# Designing a minibinder against MORN repeat-containing protein 2

The target is MORN repeat-containing protein 2.

Target sequence: MSEESGLSDEGPRKVSYIFPNGDSYEGESIKSESGVVMRSGPGTQISANGVVYTGDWQEDQMNGRGTVAYPSGAIYEGELKDNRYHGRGTYTFPDGSKYTGAFFNNRLEGEGTFTCPKGLVWTGDFHGKAALGLKLQHNF

Starting binder sequence: QEVVVRLNVNDDDDDDDDGPPLLLLPILRVFSRLVLAGVKRARVEYVDDDGEERAYRLSKGEITYEQ

Here is the predicted structure of the unmutated complex.
């Protein structure tokens, strides 16, 4: 007969859990005074739709640094806040083209660099869907 | 001589609104292919979510947004 909550301590603990929606989590968690367990610290979540996040968590949200891998083969590596791309990061398409730069709330915001698979580099200041002038840099 | 490309950006995996709306990046992939093919001037046109026609223009190694 197993003890249900008698083994918790104040620090983070490793858990392995499958949510009702089919998402799975393996990583660190914390437990509130009321007994609510939350993802917090390093962990990996596999979403039911095949998206895989490995990185930092804070109170059930992706927060800190991490990697999001999509079923298409696209990959985000960088900073996240409240489940969104935020801060510095790199988004890589399946064909190998990539953007490295600033993100805010899942949008491109600020200076960044886009590199195509053949090595052409576009650099400039990005604002959501708009850019004020992206310049082709030398190949390399 | 300006090459014009029209993109449909409203159909790319739009089932999940949690997906990243990084629409400028597919446009940059198009311009990169055009530059590699020797194109010096080009315009990529699309219709945004509000039904407005938008474009980016390549000229002299620079891409600018047109409203």
């Amino acid at each position: 007969m197993s003890e249900e909550s008698g083994l918790s301590d104040e620090g983070p603990r490793k858990v392995s859990y499958i949510f009702p929606n089919g998402d799975s989590y393996e990583g660190e968690s914390i437990k509130s005074e009321s007994g609510v367990v939350m993802r917090s610290g390093p962990g990996t979540q596999i979403s039911a739709n095949g998206v895989v996040y490995t990185g930092d968590w804070q109170e059930d949200q992706m927060n800190g640094r991490g990697t999001v891998a999509y079923p298409s083969g696209a990959i985000y590596e960088g900073e996240l806040k409240d489940n969104r791309y935020h801060g510095r990061g790199t988004y890589t398409f399946p064909d190998g083209s990539k953007y490295t730069g600033a993100f805010f709330n899942n949008r491109l915001e600020g200076e960044g660099t886009f590199t195509c698979p053949k090595g052409l580099v576009w650099t400039g200041d990005f604002h959501g869907k708009a850019a004020l002038g992206l310049k082709l840099q030398h190949n390399f | 001589q300006e090459v014009v490309v029209r993109l449909n950006v409203n159909d790319d995996d739009d089932d999940d609104d949690d997906g990243p709306p990084l629409l400028l990046l597919p446009i940059l992939r198009v311009f990169s292919r055009l530059v590699l093919a020797g194109v010096k001037r080009a315009r990529v046109e699309y219709v945004d979510d509000d039904g407005e026609e938008r474009a980016y223009r390549l000229s002299k190694g620079e891409i600018t947004y047109e409203q």

All structures here are computer models, and all binding effects are predicted from them rather than measured.

## Variant 1

Q: What do p.Asn8Asp, p.Asp17Val and p.Leu22Phe do to the starting binder?

A: Predicted binding is improved, and all three replacements are carried forward. Like the leucine before it, binder loop residue Phe22 lies against target Tyr91, Phe103 and Leu108, but it also reaches target Tyr85. A ring plausibly suits this aromatic patch. Binder Val17 gains a backbone hydrogen bond to target Ser72, while position 8 makes no lasting contact. The gain cannot be assigned to one replacement.

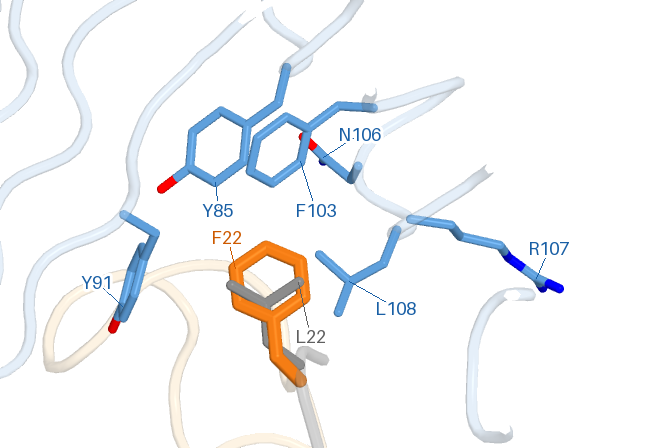
Binder p.Leu22Phe, old side chain gray and new orange, with target Tyr85, Tyr91, Phe103 and Leu108 in blue. Dashes in these pictures mark polar contacts in a single prediction; the text follows the consensus of the predictions, so the two can differ.

## Variant 2

Q: How does the best design so far respond to p.Pro20Tyr, p.Leu28Ala and p.Val35Ile?

A: The set is predicted to be very harmful and is dropped. The binder cannot be placed reliably, so its new contacts are unknown. Its Pro20 had touched target Tyr85 and Asn106, and its helix residue Leu28 had met target Phe114, Trp122, Phe126 and Leu134. Alanine may be too small for that hydrophobic site.

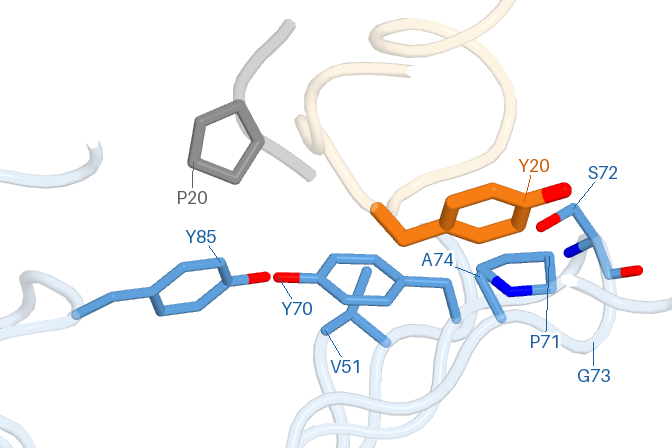
Binder p.Pro20Tyr, laid onto the earlier pose, near target Tyr70, Ser72 and Tyr85.

## Variant 3

Q: What follows from p.Leu28Val, p.Arg29Leu and p.Val35Trp in the binder's helix?

A: The modelled interaction gets stronger, making this the best design so far. Binder Val28 retains target Phe114 and Trp122 as neighbours. Leu29 stays on target Phe114 but gives up arginine's salt bridge to target Asp95, which binder Arg33 takes over. Trp35 keeps target Leu120 and trades target Trp122 for Leu136. Adding hydrophobic surface while preserving a charge pair may explain the joint gain.

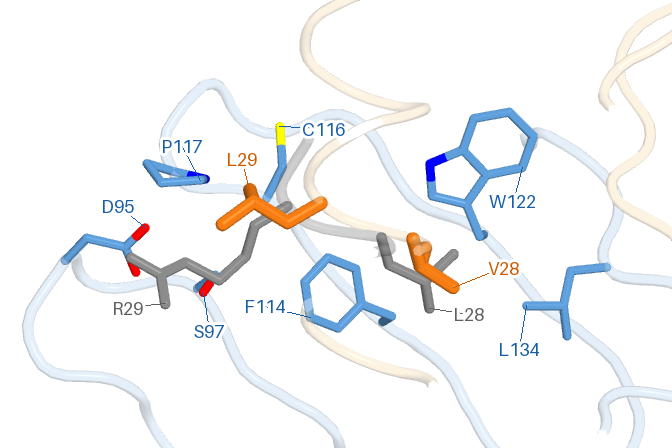
Binder p.Leu28Val and p.Arg29Leu with target Asp95, Phe114 and Trp122.

## Variant 4

Q: What is the effect of p.Val17Leu, p.Phe22Thr and p.Val28Leu?

A: Predicted affinity is lower, so the variant is set aside. The binder shifts, its Thr22 holds none of phenylalanine's contacts, and its Leu17 loses the backbone bonds to target Ser72. Binder Leu28 touches target Phe114 and Leu134. A small polar threonine probably cannot cover the aromatic patch.

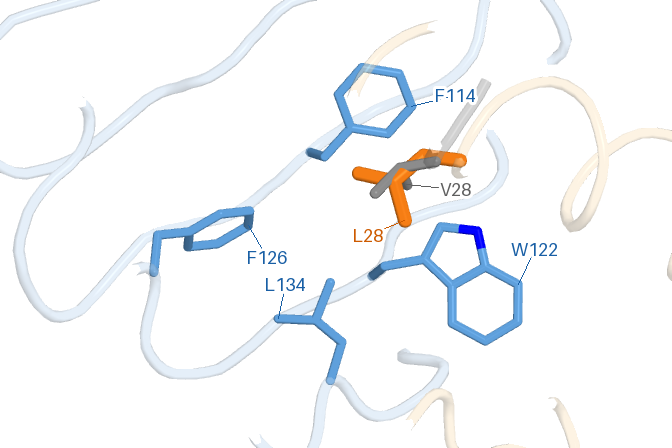
Binder p.Val28Leu among target Phe114, Trp122, Phe126 and Leu134.

## Variant 5

Q: How do p.Asp16Glu, p.Leu29Tyr and p.Tyr65Val fare?

A: They are predicted to weaken binding greatly and are not kept. Binder Tyr29 adds a hydrogen bond to target Asp95, but loop residue Glu16 loses aspartate's bond to target Asn49, and binder Val17 loses its backbone pairing with target Ser72. Strand residue Val65 no longer rests on target Ala130. These losses appear to outweigh the new bond.

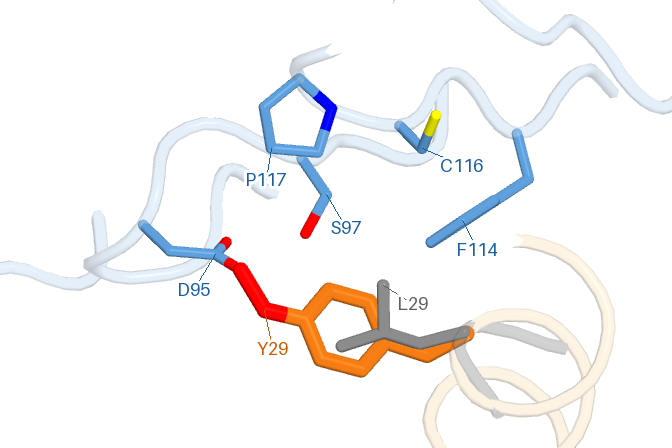
Binder p.Leu29Tyr beside target Asp95, Ser97 and Phe114.

## Variant 6

Q: What happens with p.Gly19Ala, p.Val28Ile and p.Glu52Val?

A: Predicted binding is reduced, and variant 3 stays in place. Binder Ala19 gains target Tyr91 and Ile28 adds target Leu134, while position 52 has no steady contact. However, binder Val17 loses its bonds to target Ser72, and Phe22 leaves target Tyr85. Glycine may permit a loop shape that alanine disfavors.

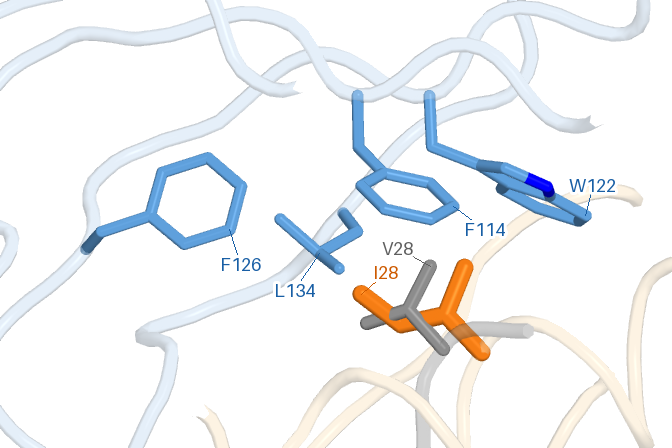
Binder p.Val28Ile with target Phe114, Trp122 and Leu134.

## Variant 7

Q: What comes of p.Val28Gln, p.Tyr56Met and p.Tyr65Gln?

A: Predicted affinity is much lower, and the set is discarded. No dependable arrangement of the complex emerges. Binder Gln28 would put a polar amide against target Phe114 and Trp122, and Met56 lacks the hydroxyl with which tyrosine probably bonded to the backbone of target Lys129. Binder Tyr65 had rested on target Ala130, so any of the three could matter.

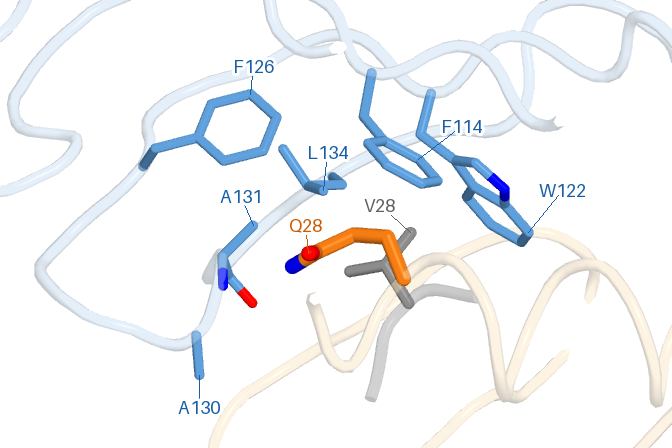
Binder p.Val28Gln near target Phe114, Trp122 and Phe126.

## Variant 8

Q: How do p.Pro20Asn, p.Phe22Arg and p.Leu58Val affect the design?

A: The modelled interaction gets far weaker, and none is retained. The binder's placement is uncertain, leaving only the old contacts as clues. Its Arg22 would bring a charge into the patch around target Phe103 and Leu108, and its shorter Val58 might not reach target Trp122 as leucine did.

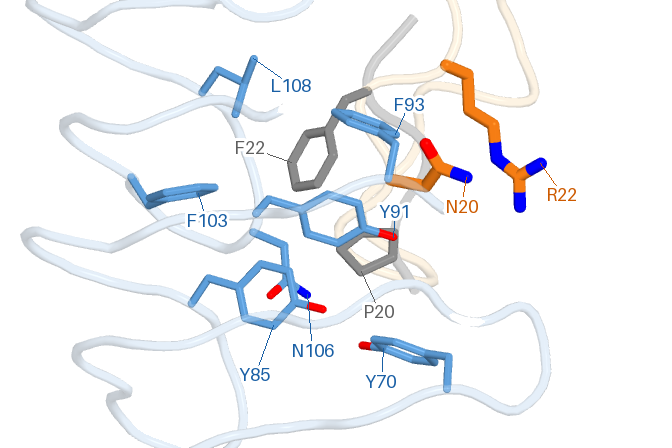
Binder p.Phe22Arg and p.Pro20Asn with target Tyr85, Tyr91, Phe103 and Asn106.

## Variant 9

Q: What do p.Val17Arg, p.Asp18Val and p.Gly61Phe bring?

A: Predicted binding is sharply reduced, so they are dropped. Binder Phe61 keeps glycine's backbone bond to target Leu136 and adds packing there. But the binder moves, and its positions 17 and 18 lose their hydrogen bonds to target Ser72 and Tyr91. Loosening this loop is a likely cost.

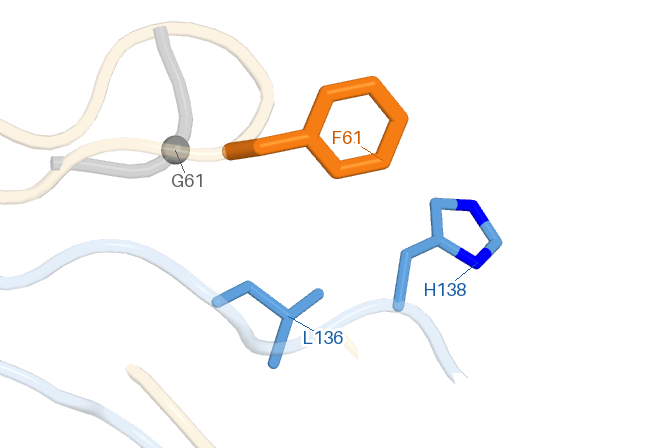
Binder p.Gly61Phe beside target Leu136 and His138.

## Variant 10

Q: What results from p.Asp18Ser, p.Phe22Leu and p.Ser32Thr?

A: The set is predicted to be harmless, with no clear gain, and variant 3 remains the best design so far. Binder Ser18 adds a hydrogen bond to target Ser72, whereas Leu22 loses target Leu108. Helix residue Thr32 preserves serine's bond to target Trp122 and also touches target Leu120. Small gains and losses may cancel.

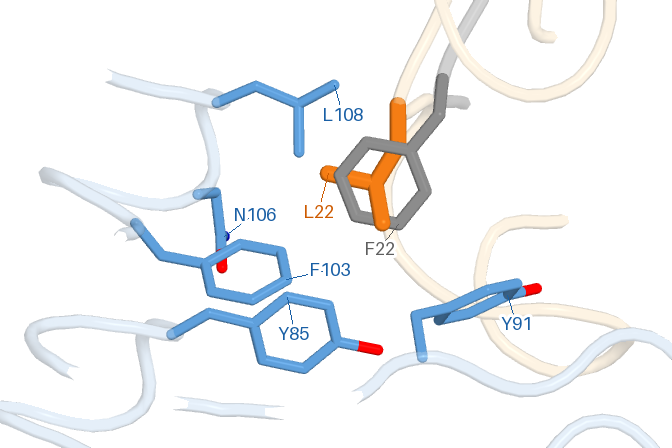
Binder p.Phe22Leu with target Tyr85, Tyr91, Phe103 and Leu108.

## Variant 11

Q: How does the binder fare with p.Pro20Thr, p.Ser32Glu and p.Trp35Phe?

A: Predicted affinity falls steeply, and the variant is rejected. The model offers no trustworthy view of the new contacts. Binder Ser32 had sat against target Cys116 while bonding to target Trp122, a space that may not accept a longer, charged glutamate. The other two replacements could also contribute.

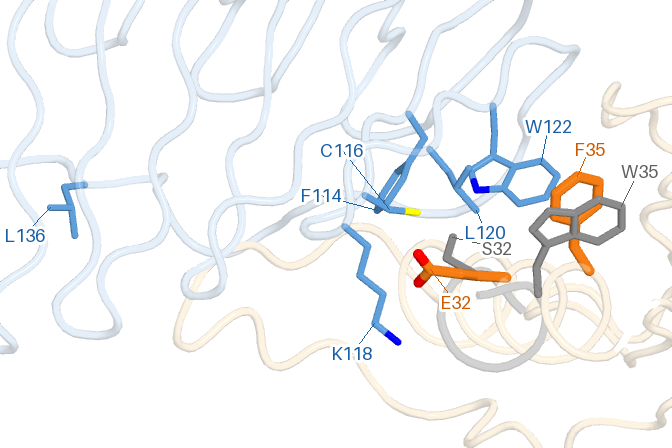
Binder p.Ser32Glu and p.Trp35Phe near target Cys116, Leu120, Trp122 and Leu136.

## Variant 12

Q: What changes with p.Val17Lys, p.Leu24Phe and p.Ile63Ala?

A: Together they are predicted to be very harmful, and none is kept. Binder Phe24 reaches target Leu108 and Phe114, but neighbouring Leu25 loses target Tyr99, which suggests crowding. Binder Lys17 lets go of target Ser72. Ala63 keeps its backbone bond to target Leu134 but lacks isoleucine's contact with target Trp122.

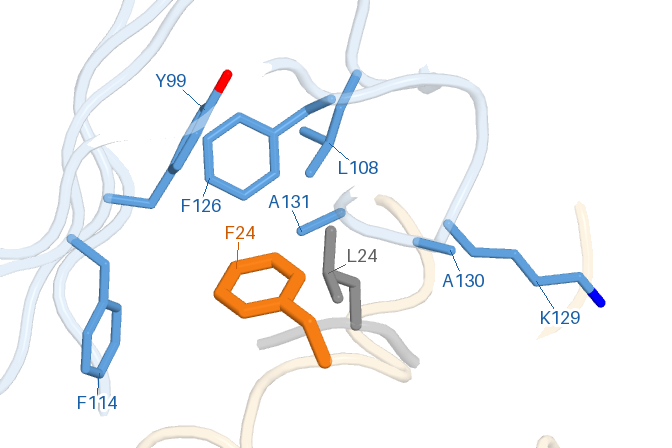
Binder p.Leu24Phe with target Leu108, Phe114 and Phe126.

## Variant 13

Q: What is the effect of p.Asp18Ser, p.Leu24Val and p.Pro26Arg?

A: They are predicted to strengthen binding, and this becomes the best design so far. Binder Ser18 adds a bond to target Ser72 while keeping its backbone bond to target Tyr91. Val24 gives up target Phe126 but stays on target Ala131, which binder Tyr56 now also engages. Binder Arg26 has no steady contact, though removing proline might stabilize the helix. Ser18 also appeared in variant 10 without a net gain, so its own contribution is unresolved.

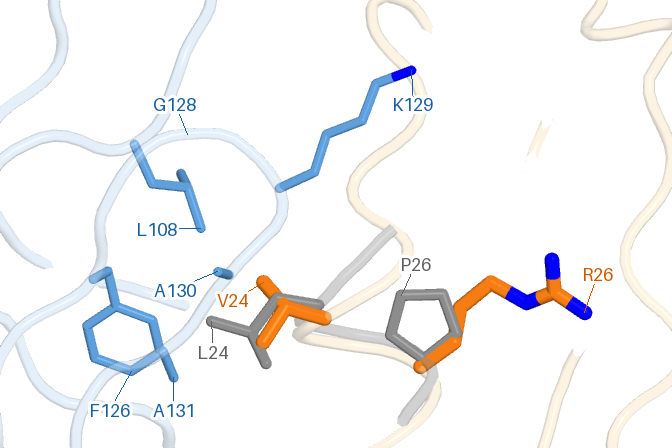
Binder p.Leu24Val and p.Pro26Arg with target Phe126, Lys129 and Ala131.

## Variant 14

Q: What follows from p.Ser18Thr, p.Leu25Ile and p.Ser32Phe?

A: The modelled interaction gets much weaker, and the set is dropped. Where the binder sits is unclear. Its Leu25 had nestled among target Phe93, Tyr99, Leu108, Phe114 and Phe126, where isoleucine's different branching might fit poorly. Phenylalanine at binder position 32 adds bulk and removes the hydroxyl that suited target Trp122.

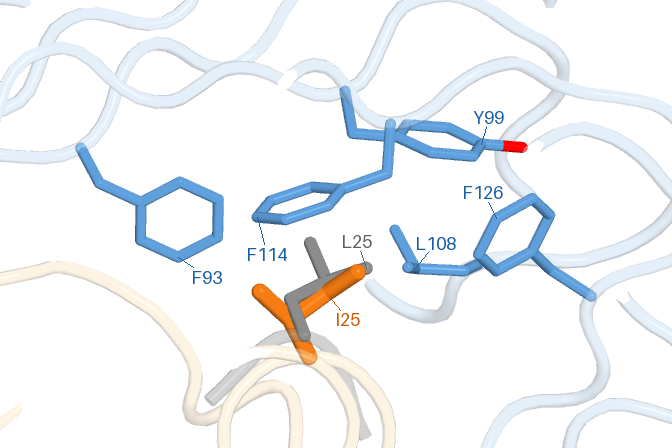
Binder p.Leu25Ile among target Phe93, Tyr99, Leu108, Phe114 and Phe126.

## Variant 15

Q: How do p.Val17Asp, p.Val24Leu and p.Tyr65Phe fare?

A: Predicted binding is essentially unchanged, and variant 13 is retained. Binder Asp17 keeps the backbone bonds to target Ser72, so these do not require valine. Binder Leu24 returns to target Phe126, and Phe65 rests on target Lys129 and Ala130. Perhaps offsetting this, target Lys129 loses its salt bridge with binder Asp49 and its hydrogen bond with binder Tyr56.

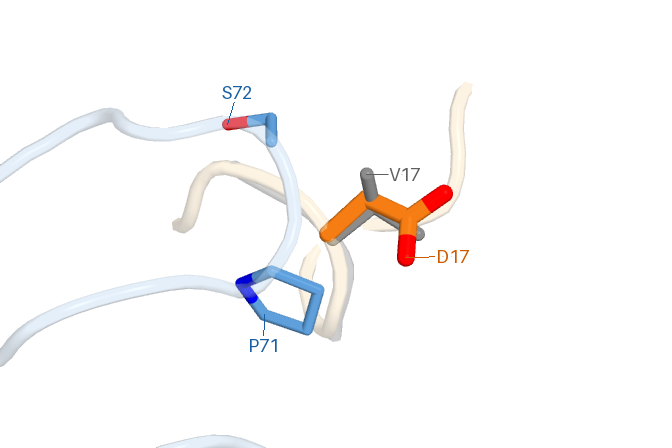
Binder p.Val17Asp beside target Pro71 and Ser72.

## Variant 16

Q: What happens with p.Asp16Met, p.Pro20Asn and p.Ile63Arg?

A: Predicted affinity is far lower, so the variant is set aside. Binder Met16 loses the bond to target Asn49, Asn20 leaves target Tyr85 and Asn106 for Phe93, and binder Val17 detaches from target Ser72. Binder Arg63 exchanges packing on target Trp122 for a probably repulsive position near target Lys135.

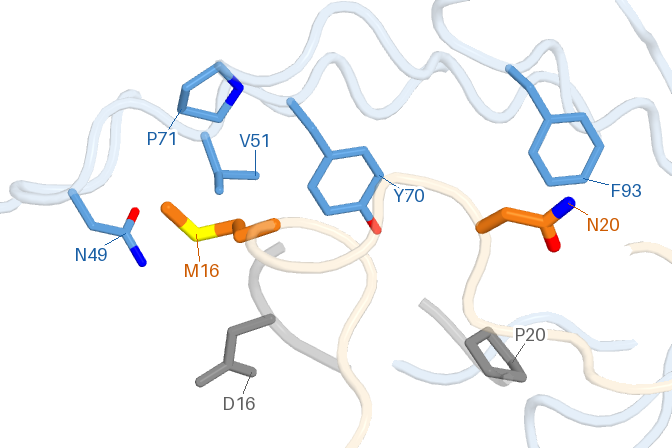
Binder p.Asp16Met and p.Pro20Asn, with the old binder laid onto the new pose, near target Asn49, Tyr70 and Phe93.

## Variant 17

Q: What do p.Val24Leu, p.Ser32Leu and p.Leu36Trp do?

A: They are predicted to weaken binding severely and are discarded. No reliable complex is found. Leucine at binder position 24 was tolerated earlier, which points toward the other two. Leu32 cannot make serine's side-chain hydrogen bond, and Trp36 may be too large where leucine met target Lys118 and Leu120.

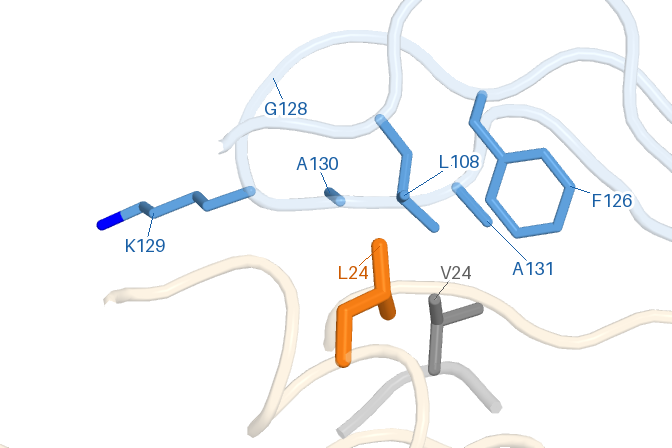
Binder p.Val24Leu near target Leu108, Phe126 and Ala131.

## Variant 18

Q: What comes of p.Val17Ser, p.Val24Phe and p.Leu25Trp?

A: Predicted binding is greatly reduced, and the set is not kept. Binder Phe24 adds target Phe126, but Trp25 retains only target Phe93 and Phe114 from leucine's pocket, suggesting that it is too bulky to settle there. Binder Ser17 loses the bonds to target Ser72, and Phe22 loses target Phe103.

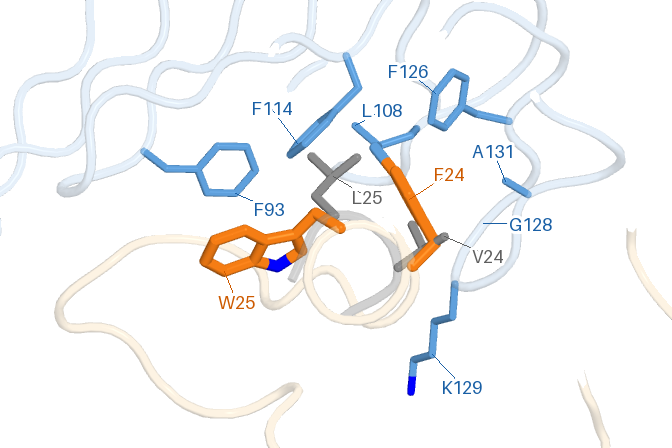
Binder p.Leu25Trp and p.Val24Phe with target Phe93, Phe114, Phe126 and Ala131.

## What this target wants from a binder

Variant 13 is the best overall, with predicted binding far stronger than at the start. It combines the replacements of variants 1, 3 and 13.

Final binder sequence: QEVVVRLDVNDDDDDDVSGPPFLVLRIVLVFSRLWLAGVKRARVEYVDDDGEERAYRLSKGEITYEQ

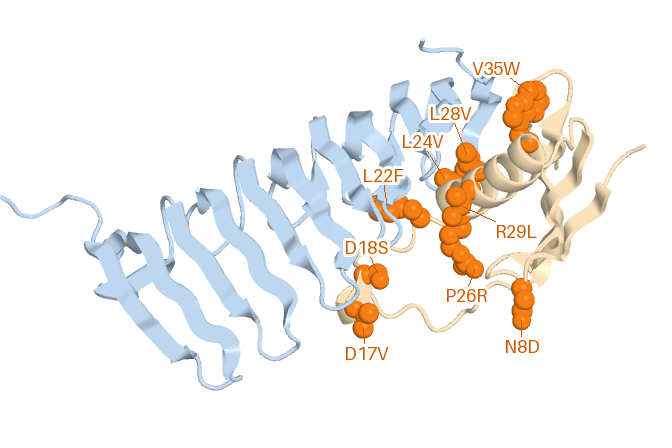
The whole final complex, target pale blue and binder pale orange, with side chains that differ from the start as orange spheres.

The predictions favor a binder helix that lays moderately sized hydrophobic side chains on the target's aromatic strands: Leu25, Val28 and Leu29 around target Phe114, with valine or leucine at binder position 24. Binder Trp35 and Leu36 cover target Leu120, and Arg33 pairs with target Asp95. Binder position 32 appears to need a small hydroxyl side chain, serine or threonine, to bond with target Trp122.

In the preceding binder loop, the predictions favor Asp16 at target Asn49, the backbone of residue 17 and Ser18 at target Ser72, an intact Gly19 and Pro20, and phenylalanine or perhaps leucine at 22. Elsewhere, binder Gly61 and Ile63 pair with the backbone of target Leu136 and Leu134, binder Leu58 and Ile63 cover target Trp122, and binder Asp49 and Tyr56 hold target Lys129.

Because replacements always came in groups, single-position preferences remain inferences. The predictions disfavor polar or charged side chains at binder positions 22, 28 and 63, aromatic bulk at 24 or 25, large residues at 32, replacing Pro20, and changes that pull the loop away from target Ser72.